The target was a ribosomal protein S18 acetylase RimI-like enzyme from Pseudomonas: MQTIRRAELQDAEYITALVTEAYTPYIARIGQKPAPMLEDYRQVLQDNETFVLTDSEEVVGVLVMSPEDTELLLVNVAVSARHKGKGLGKVLMTFCEEHARGKGLAAVRLYTHERMTENIEIYKKLGYLETHRATEDGFARVFMRKAL

The starting antibody Fv, numbered sequentially along each chain, was: VH: EVQLQESGPSLVKPSQTLSLTCSVTGDSVRSKRRSWIRKFPGNKLEYMGYIDVLLETYYHPSLKSRISITRDTSKNQYYLQLNSVTTEDTATYYCARHGGPYWGQGTSVTVSS VL: DIVLTQSPATLSVTPGDSVSLSCRASQSVGDRLHWYQQKSHESPRLLIKYATTRASGIPSRFSGSGSGTDFTLSINSVETEDFGMYFCQQVYSKLYTFGGGTKLEIK

Structure prediction before any mutation:
């Protein structure tokens, strides 16, 4: 039984563990810890609109969003490594876009590391278009946007 | 706990560049939009502009030719540069973060010969 | 620019009075309006976000209402600590703007 619900402060430790597990394999590819692994998730929950995807009460996905003006910033989306390949990332992205539409927002914006080529291709298939690239602290990022 | 602190000169001469630093603790400067606001004598507030999570900037149209907002994530700081100042730029300058009540204490800057 | 007009410019009251402060926008901003309090020598303090939502730690005597172009901040039973300046801010357009302020002062 899969459910998406708003995250609560009690979820912070499970979200931290999920994000750590999901991003650890990418440390070698990127050459340093991806930024989501360095966040304080109690602070993230206070500052953002955060949702968890649960499967039989287990947290198996997280979605962090921030409305900014007339657009929604997708701050982070992650799925448990044990549940990858089951379409849960698409479930979260669909929820993200529906959340933006429900708030009357005109677009969703996101970014990913240029070496996360799988993510870039997934976002392109979902209708996201690259807007620009930038490097900051050795992170080469691709920025993308989808008009709703 | 998120805290922001402005630093920089309190006195700048006309035609010079005003450079201010906002030092951030309690979160990462890249995690949220970072803004500069100033308060003129007479209590008028002006939103000067921002740098956002995606490195996009937006500036008040009256300042656009002279303003720059940048950040340095390795120092957890962001910056205001305001070129070619005049006495009309005399104000208290605040740094602030989007998505919460987080403002710096403000730093008073006088532009005078 | 979206112009925010606050009224009255000054409001003189006795502690215990209930008051309403007005902010009118030159065009619709939906619910994208915030209210701030600023006392002398302090930074602005967020009171109400998105027209009606009290910020964390703000006493229940503060409330916000309105949408579109007409917004109200209400203070039920003013306390001595409430005297100071009040500003509205719109966050609808990228060029955020503030109102000119209302001074709440002791009668």
């Amino acid at each position: 039984m899969q459910t998406i619900r708003r995250a609560e402060l009690q979820d912070a430790e499970y979200i931290t563990a999920l994000v750590t597990e999901a991003y650890t394999p990418y440390i070698a590819r990127i050459g340093q810890k991806p930024a989501p692994m360095l966040e304080d998730y109690r602070q993230v929950l206070q500052d953002n609109e955060t949702f968890v995807l649960t499967d039989s009460e287990e947290v198996v996905g997280v979605l962090v969003m921030s409305p900014e003006d007339t657009e929604l910033l997708l701050v982070n989306v992650a799925v448990s490594a044990r549940h990858k390949g089951k379409g849960l990332g698409k479930v979260l992205m669909t929820f993200c876009e529906e959340h933006a539409r429900g708030k009357g927002l005109a677009a969703v914006r996101l970014y990913t590391h240029e070496r996360m080529t799988e993510n870039i291709e997934i976002y392109k298939k979902l209708g996201y278009l690259e807007t620009h690239r930038a490097t900051e602290d050795g992170f080469a990022r691709v920025f993308m946007r989808k008009a709703l | 706990e998120v805290q922001l602190q402005e630093s920089g000169p309190s006195l700048v001469k006309p035609s010079q560049t005003l450079s201010l630093t906002c030092s951030v603790t309690g979160d990462s400067v890249r995690s949220k939009r970072r803004s500069w606001i100033r308060k003129f004598p007479g209590n008028k507030l002006e939103y000067m502009g921002y740098i956002d999570v995606l490195l996009e900037t937006y500036y008040h149209p009256s300042l656009k030719s002279r303003i720059s907002i940048t950040r340095d994530t390795s120092k957890n700081q962001y910056y205001l540069q305001l070129n070619s100042v005049t006495t009309e730029d005399t104000a208290t300058y605040y740094c602030a973060r989007h998505g919460g009540p987080y403002w710096g204490q403000g730093t008073s800057v006088t532009v005078s010969s | 620019d979206i112009v925010l007009t606050q009224s009255p410019a000054t409001l003189s009251v006795t502690p215990g009075d209930s008051v309403s402060l007005s902010c009118r926008a030159s065009q619709s901003v939906g619910d994208r309006l915030h209210w701030y309090q600023q006392k002398s020598h302090e930074s602005p303090r967020l009171l109400i976000k998105y027209a009606t939502t009290r910020a964390s730690g703000i006493p229940s005597r503060f409330s916000g209402s309105g949408s579109g172009t007409d917004f109200t901040l209400s203070i039920n039973s003013v306390e001595t600590e409430d005297f100071g300046m009040y500003f509205c801010q719109q966050v609808y357009s990228k060029l955020y703007t503030f109102g000119g302020g209302t001074k709440l002062e002791i009668k």

All structures and binding outcomes described here were predicted by computation rather than measured.

The first design carried heavy-chain R97M, which was predicted to hurt binding severely. In CDR-H3, R97 had rested against target D47 and formed a salt bridge with it. Methionine offered a long side chain without the charge, and no reliable complex emerged, suggesting that the ion pair was an anchor. The starting Fv remained the current lead.

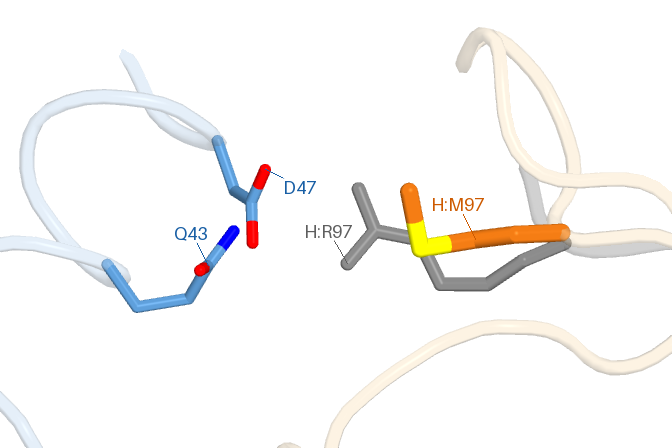
Heavy-chain R97M is overlaid on the earlier pose, with the old side chain gray, the new one orange, and target Q43 and D47 blue. In every panel, a dashed line is a polar contact in that particular model; only those that persist from model to model count as bonds in the text.

The heavy-chain K32H + L55G change greatly weakened predicted binding. K32 in CDR-H1 had hydrogen-bonded to target N48, S66 and the D47 backbone, while L55 in CDR-H2 lay against target E136. Histidine has less reach than lysine, and glycine has no side chain, but the variant could not be placed with confidence and neither substitution could be singled out. Both were dropped.

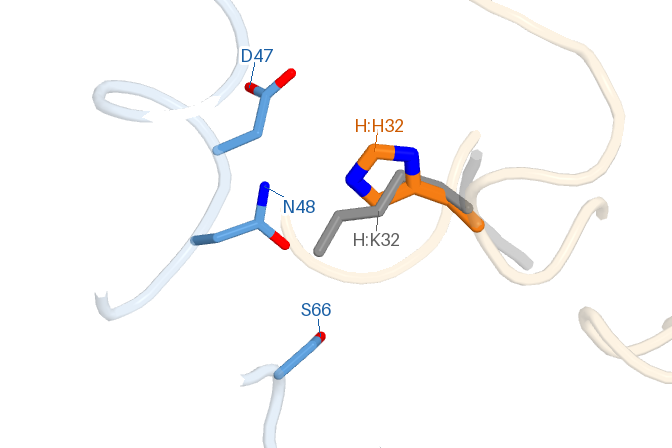
Heavy-chain K32H is overlaid on the earlier pose beside target D47, N48 and S66.

For heavy-chain D52Y + light-chain Y96A, computed binding was sharply down. D52 in CDR-H2 had paired with target R109, although close to the like-charged E68, and Y96 in CDR-L3 had hydrogen-bonded to target D69. Losing either interaction might have mattered, but there was no dependable structure to decide between them. The lead was unchanged.

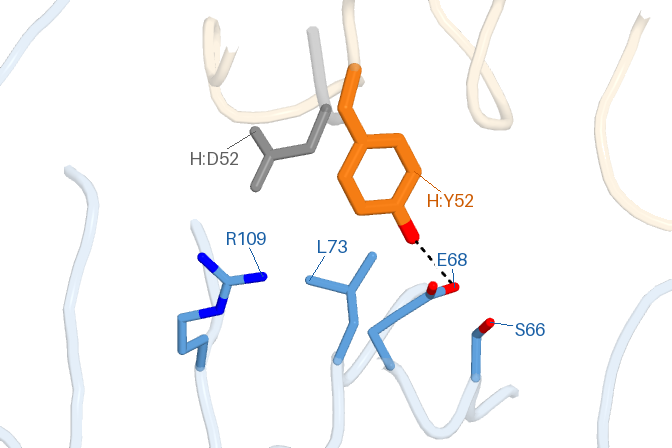
Heavy-chain D52Y is shown with target S66, E68, L73 and R109.

The binder was next changed by heavy-chain L54D + P101R, and a predicted enhancement followed. L54 in CDR-H2 had nestled among target L73, R109, Y111 and F143. Aspartate kept the F143 contact and a backbone hydrogen bond to target H132, and replaced heavy-chain E56 as a salt-bridge partner of R109. In CDR-H3, R101 grazed target Q46 and D47, where proline had made no lasting contact. Each new charge lay near an opposite one, so either could have helped. This design became the current lead.

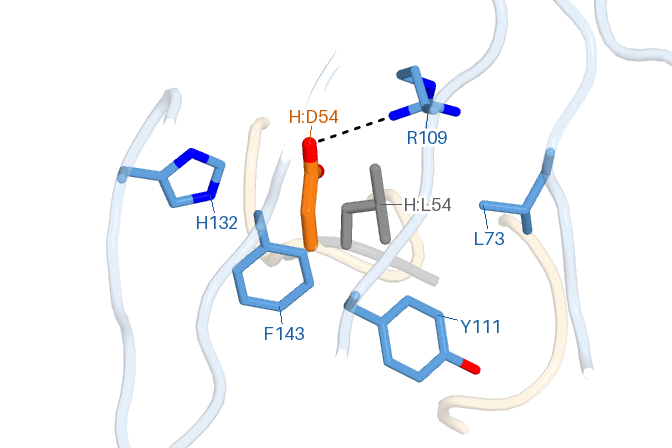
Heavy-chain L54D is shown with target L73, R109, Y111, H132 and F143.

Compared with the current lead, heavy-chain D54E + R97L produced looser modelled binding. E54 reproduced the contacts of aspartate, whereas L97 lost the salt bridge to target D47. That made R97L the likelier cause, although heavy-chain D52 also lost its bridge to target R109. Neither substitution was kept.

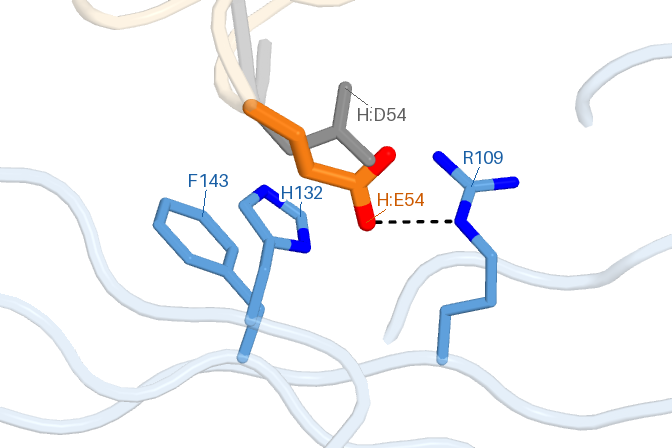
Heavy-chain D54E appears beside target R109, H132 and F143.

With heavy-chain S31N, affinity was expected to stay about the same. This CDR-H1 serine had no persistent partner, and asparagine only brushed target E39 and L73. Exchanging one neutral polar group for another apparently added little, and serine stayed.

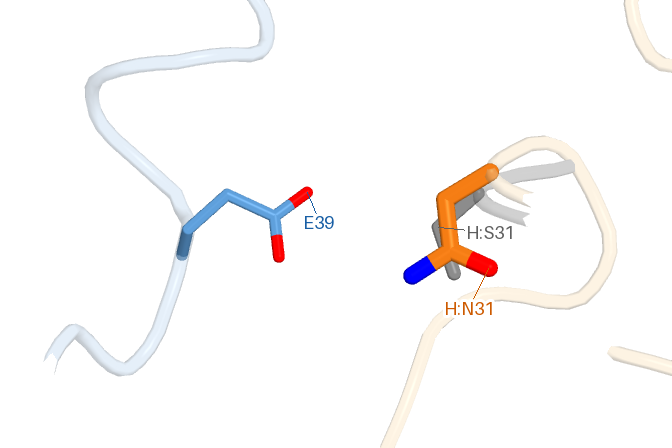
Heavy-chain S31N appears beside target E39.

The next design, heavy-chain R30D + R97H, was predicted to hurt binding badly. R30 in CDR-H1 had leaned against target R141 despite their shared charge, so aspartate might have seemed a better match. However, histidine is short and mostly neutral, a poor substitute in the bridge from R97 to target D47. No trustworthy pose was found, the separate effect of R30D remained unknown, and the pair was discarded.

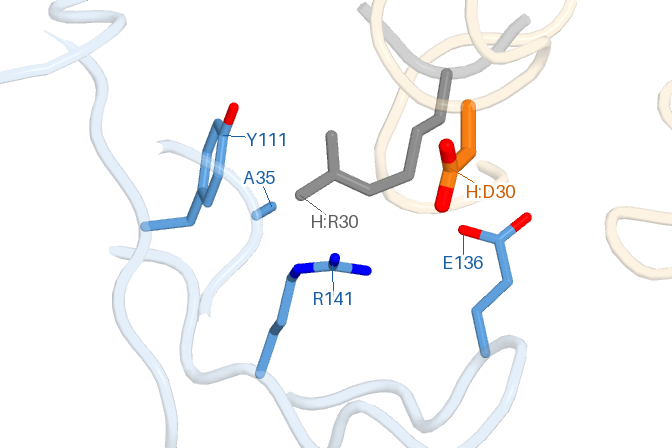
Heavy-chain R30D is overlaid on the earlier pose near target A35, Y111, E136 and R141.

The heavy-chain S31D change helped predicted binding. Where serine had been idle, aspartate formed a salt bridge with target R141. Since the similarly sized asparagine had made no real difference, charge was probably responsible. Elsewhere, heavy-chain R30 and V53 gained contacts with target F139 and F143, respectively, and heavy-chain R101 paired with target D47, while heavy-chain K32 gave up hydrogen bonds. S31D joined the current lead.

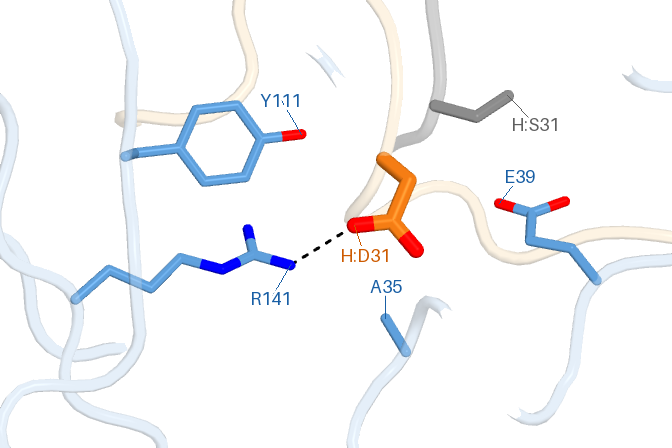
Heavy-chain S31D is shown with target A35, E39, Y111 and R141.

For light-chain R32Y + Y50R, computed binding was down. R32 in CDR-L1 had hydrogen-bonded to the target backbone at D69 and K103, and Y50 in CDR-L2 had done so at P67. The new tyrosine simply rested on target D69 and T70, and the new arginine scarcely reached K103. The binder also shifted, separating heavy-chain D31 from target R141, so the cost may have extended beyond the edited loops. The lead stood.

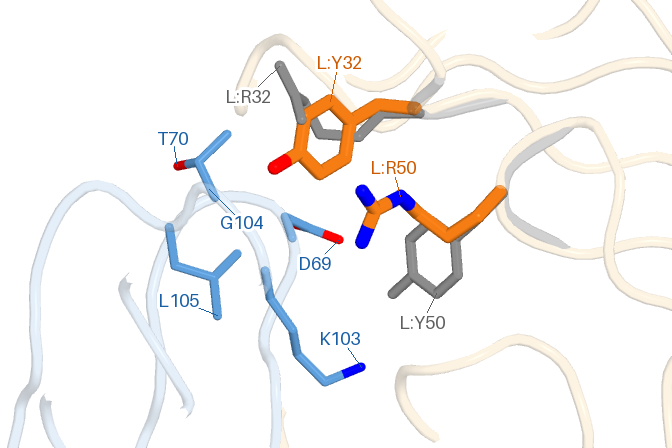
Light-chain R32Y + Y50R is shown near target D69, T70, K103 and L105, with the old binder overlaid on the new pose.

Heavy-chain D31F was then introduced, and a large predicted impairment followed. Phenylalanine traded the salt bridge with target R141 for packing against E39 and V75. Heavy-chain D52 and D54 regained bridges to target R109, but these evidently did not compensate. D31 was retained.

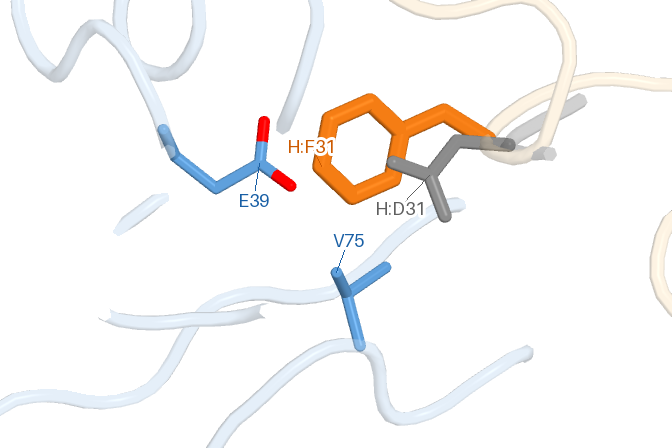
Heavy-chain D31F is shown near target E39 and V75, with the old binder overlaid on the new pose.

Tried again, now on the current lead, heavy-chain K32H + L55G produced much looser modelled binding. By this stage K32 only skimmed target N48, while L55 still lay against target E136. Neither replacement held a contact, and the hydrogen bond from heavy-chain D54 to target H132 disappeared. Glycine may have slackened CDR-H2, although its effect was never isolated. The pair was again set aside.

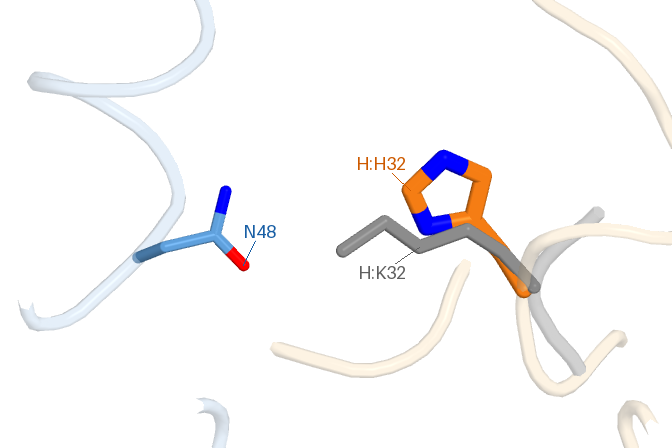
Heavy-chain K32H appears beside target N48.

With heavy-chain H98K, affinity was expected to increase. The CDR-H3 histidine had merely touched target E68. Lysine preserved that contact, added a salt bridge to it, and hydrogen-bonded to target S66 and the P67 backbone. A flexible side chain ending in a charged amine seemed well suited to this cluster of oxygen atoms. The design became the current lead.

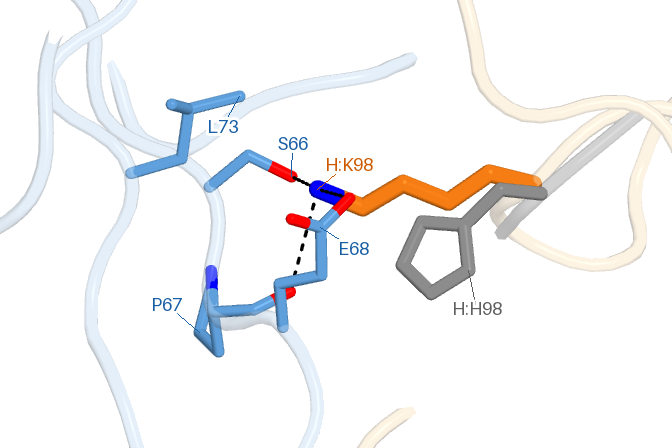
Heavy-chain H98K is shown with target S66, P67, E68 and L73.

Heavy-chain D31Y came next and was predicted to hurt binding greatly. D31 had supplied the bridge to target R141 and a backbone hydrogen bond to target Y111. Tyrosine instead lay against target E39 and hydrogen-bonded to N48. As with phenylalanine, new contacts apparently could not replace the charge pair, and the substitution was rejected.

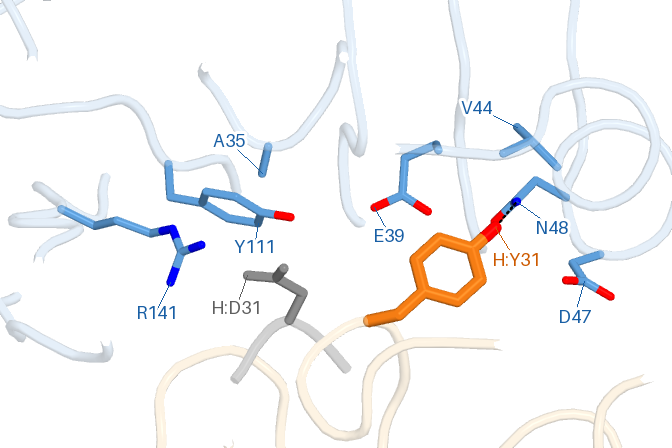
Heavy-chain D31Y appears among target residues including E39, N48, Y111 and R141.

The heavy-chain D31L + R33K change strongly reduced predicted binding. Leucine met target V75 in place of R141. In the same loop, R33 had bridged target E68 and D69, whereas lysine reached only D69, and the binder moved. Either loss could have contributed, and neither substitution was carried forward.

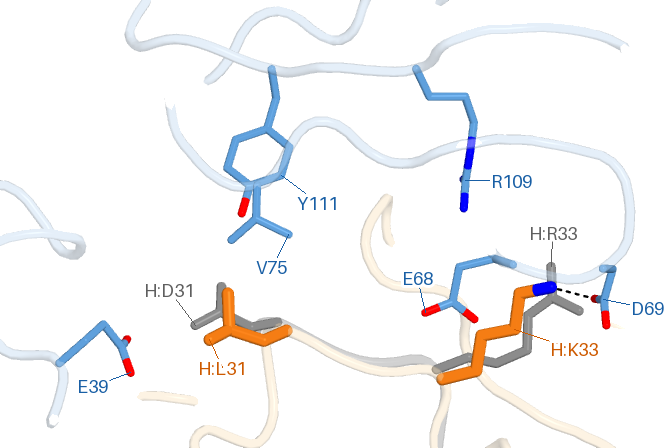
Heavy-chain D31L + R33K is shown near target E39, E68, D69 and V75, with the old binder overlaid on the new pose.

The best design, heavy-chain S31D + L54D + H98K + P101R, had a confidently modelled interface and was predicted to bind far better than the start: VH: EVQLQESGPSLVKPSQTLSLTCSVTGDSVRDKRRSWIRKFPGNKLEYMGYIDVDLETYYHPSLKSRISITRDTSKNQYYLQLNSVTTEDTATYYCARKGGRYWGQGTSVTVSS VL: DIVLTQSPATLSVTPGDSVSLSCRASQSVGDRLHWYQQKSHESPRLLIKYATTRASGIPSRFSGSGSGTDFTLSINSVETEDFGMYFCQQVYSKLYTFGGGTKLEIK

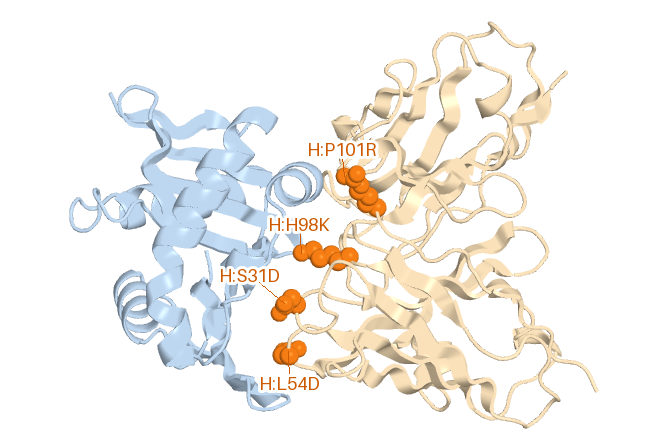
The final complex is shown with the target pale blue, the binder pale orange and the substituted side chains as orange spheres.

Overall, the predictions favored well-placed complementary charges. The clearest preferences were on the heavy chain: aspartate at 31 for target R141, arginine at 97 for target D47, and lysine at 98 for target S66, P67 and E68. Heavy-chain D54 and R101 were favored as a pair, with D54 finally engaging target H132 and F143 rather than R109, and R101 engaging target Q46 and D47.

Less directly, paired substitutions supported keeping heavy-chain R33 against target E68 and D69, heavy-chain K32 and L55 against target E39 and E136, and hydrogen-bond donors at light-chain R32, Y50 and Y96. The predictions disfavored bulky neutral residues at heavy-chain 31 and loss of the positive charge at heavy-chain 97, even when other contacts formed in exchange.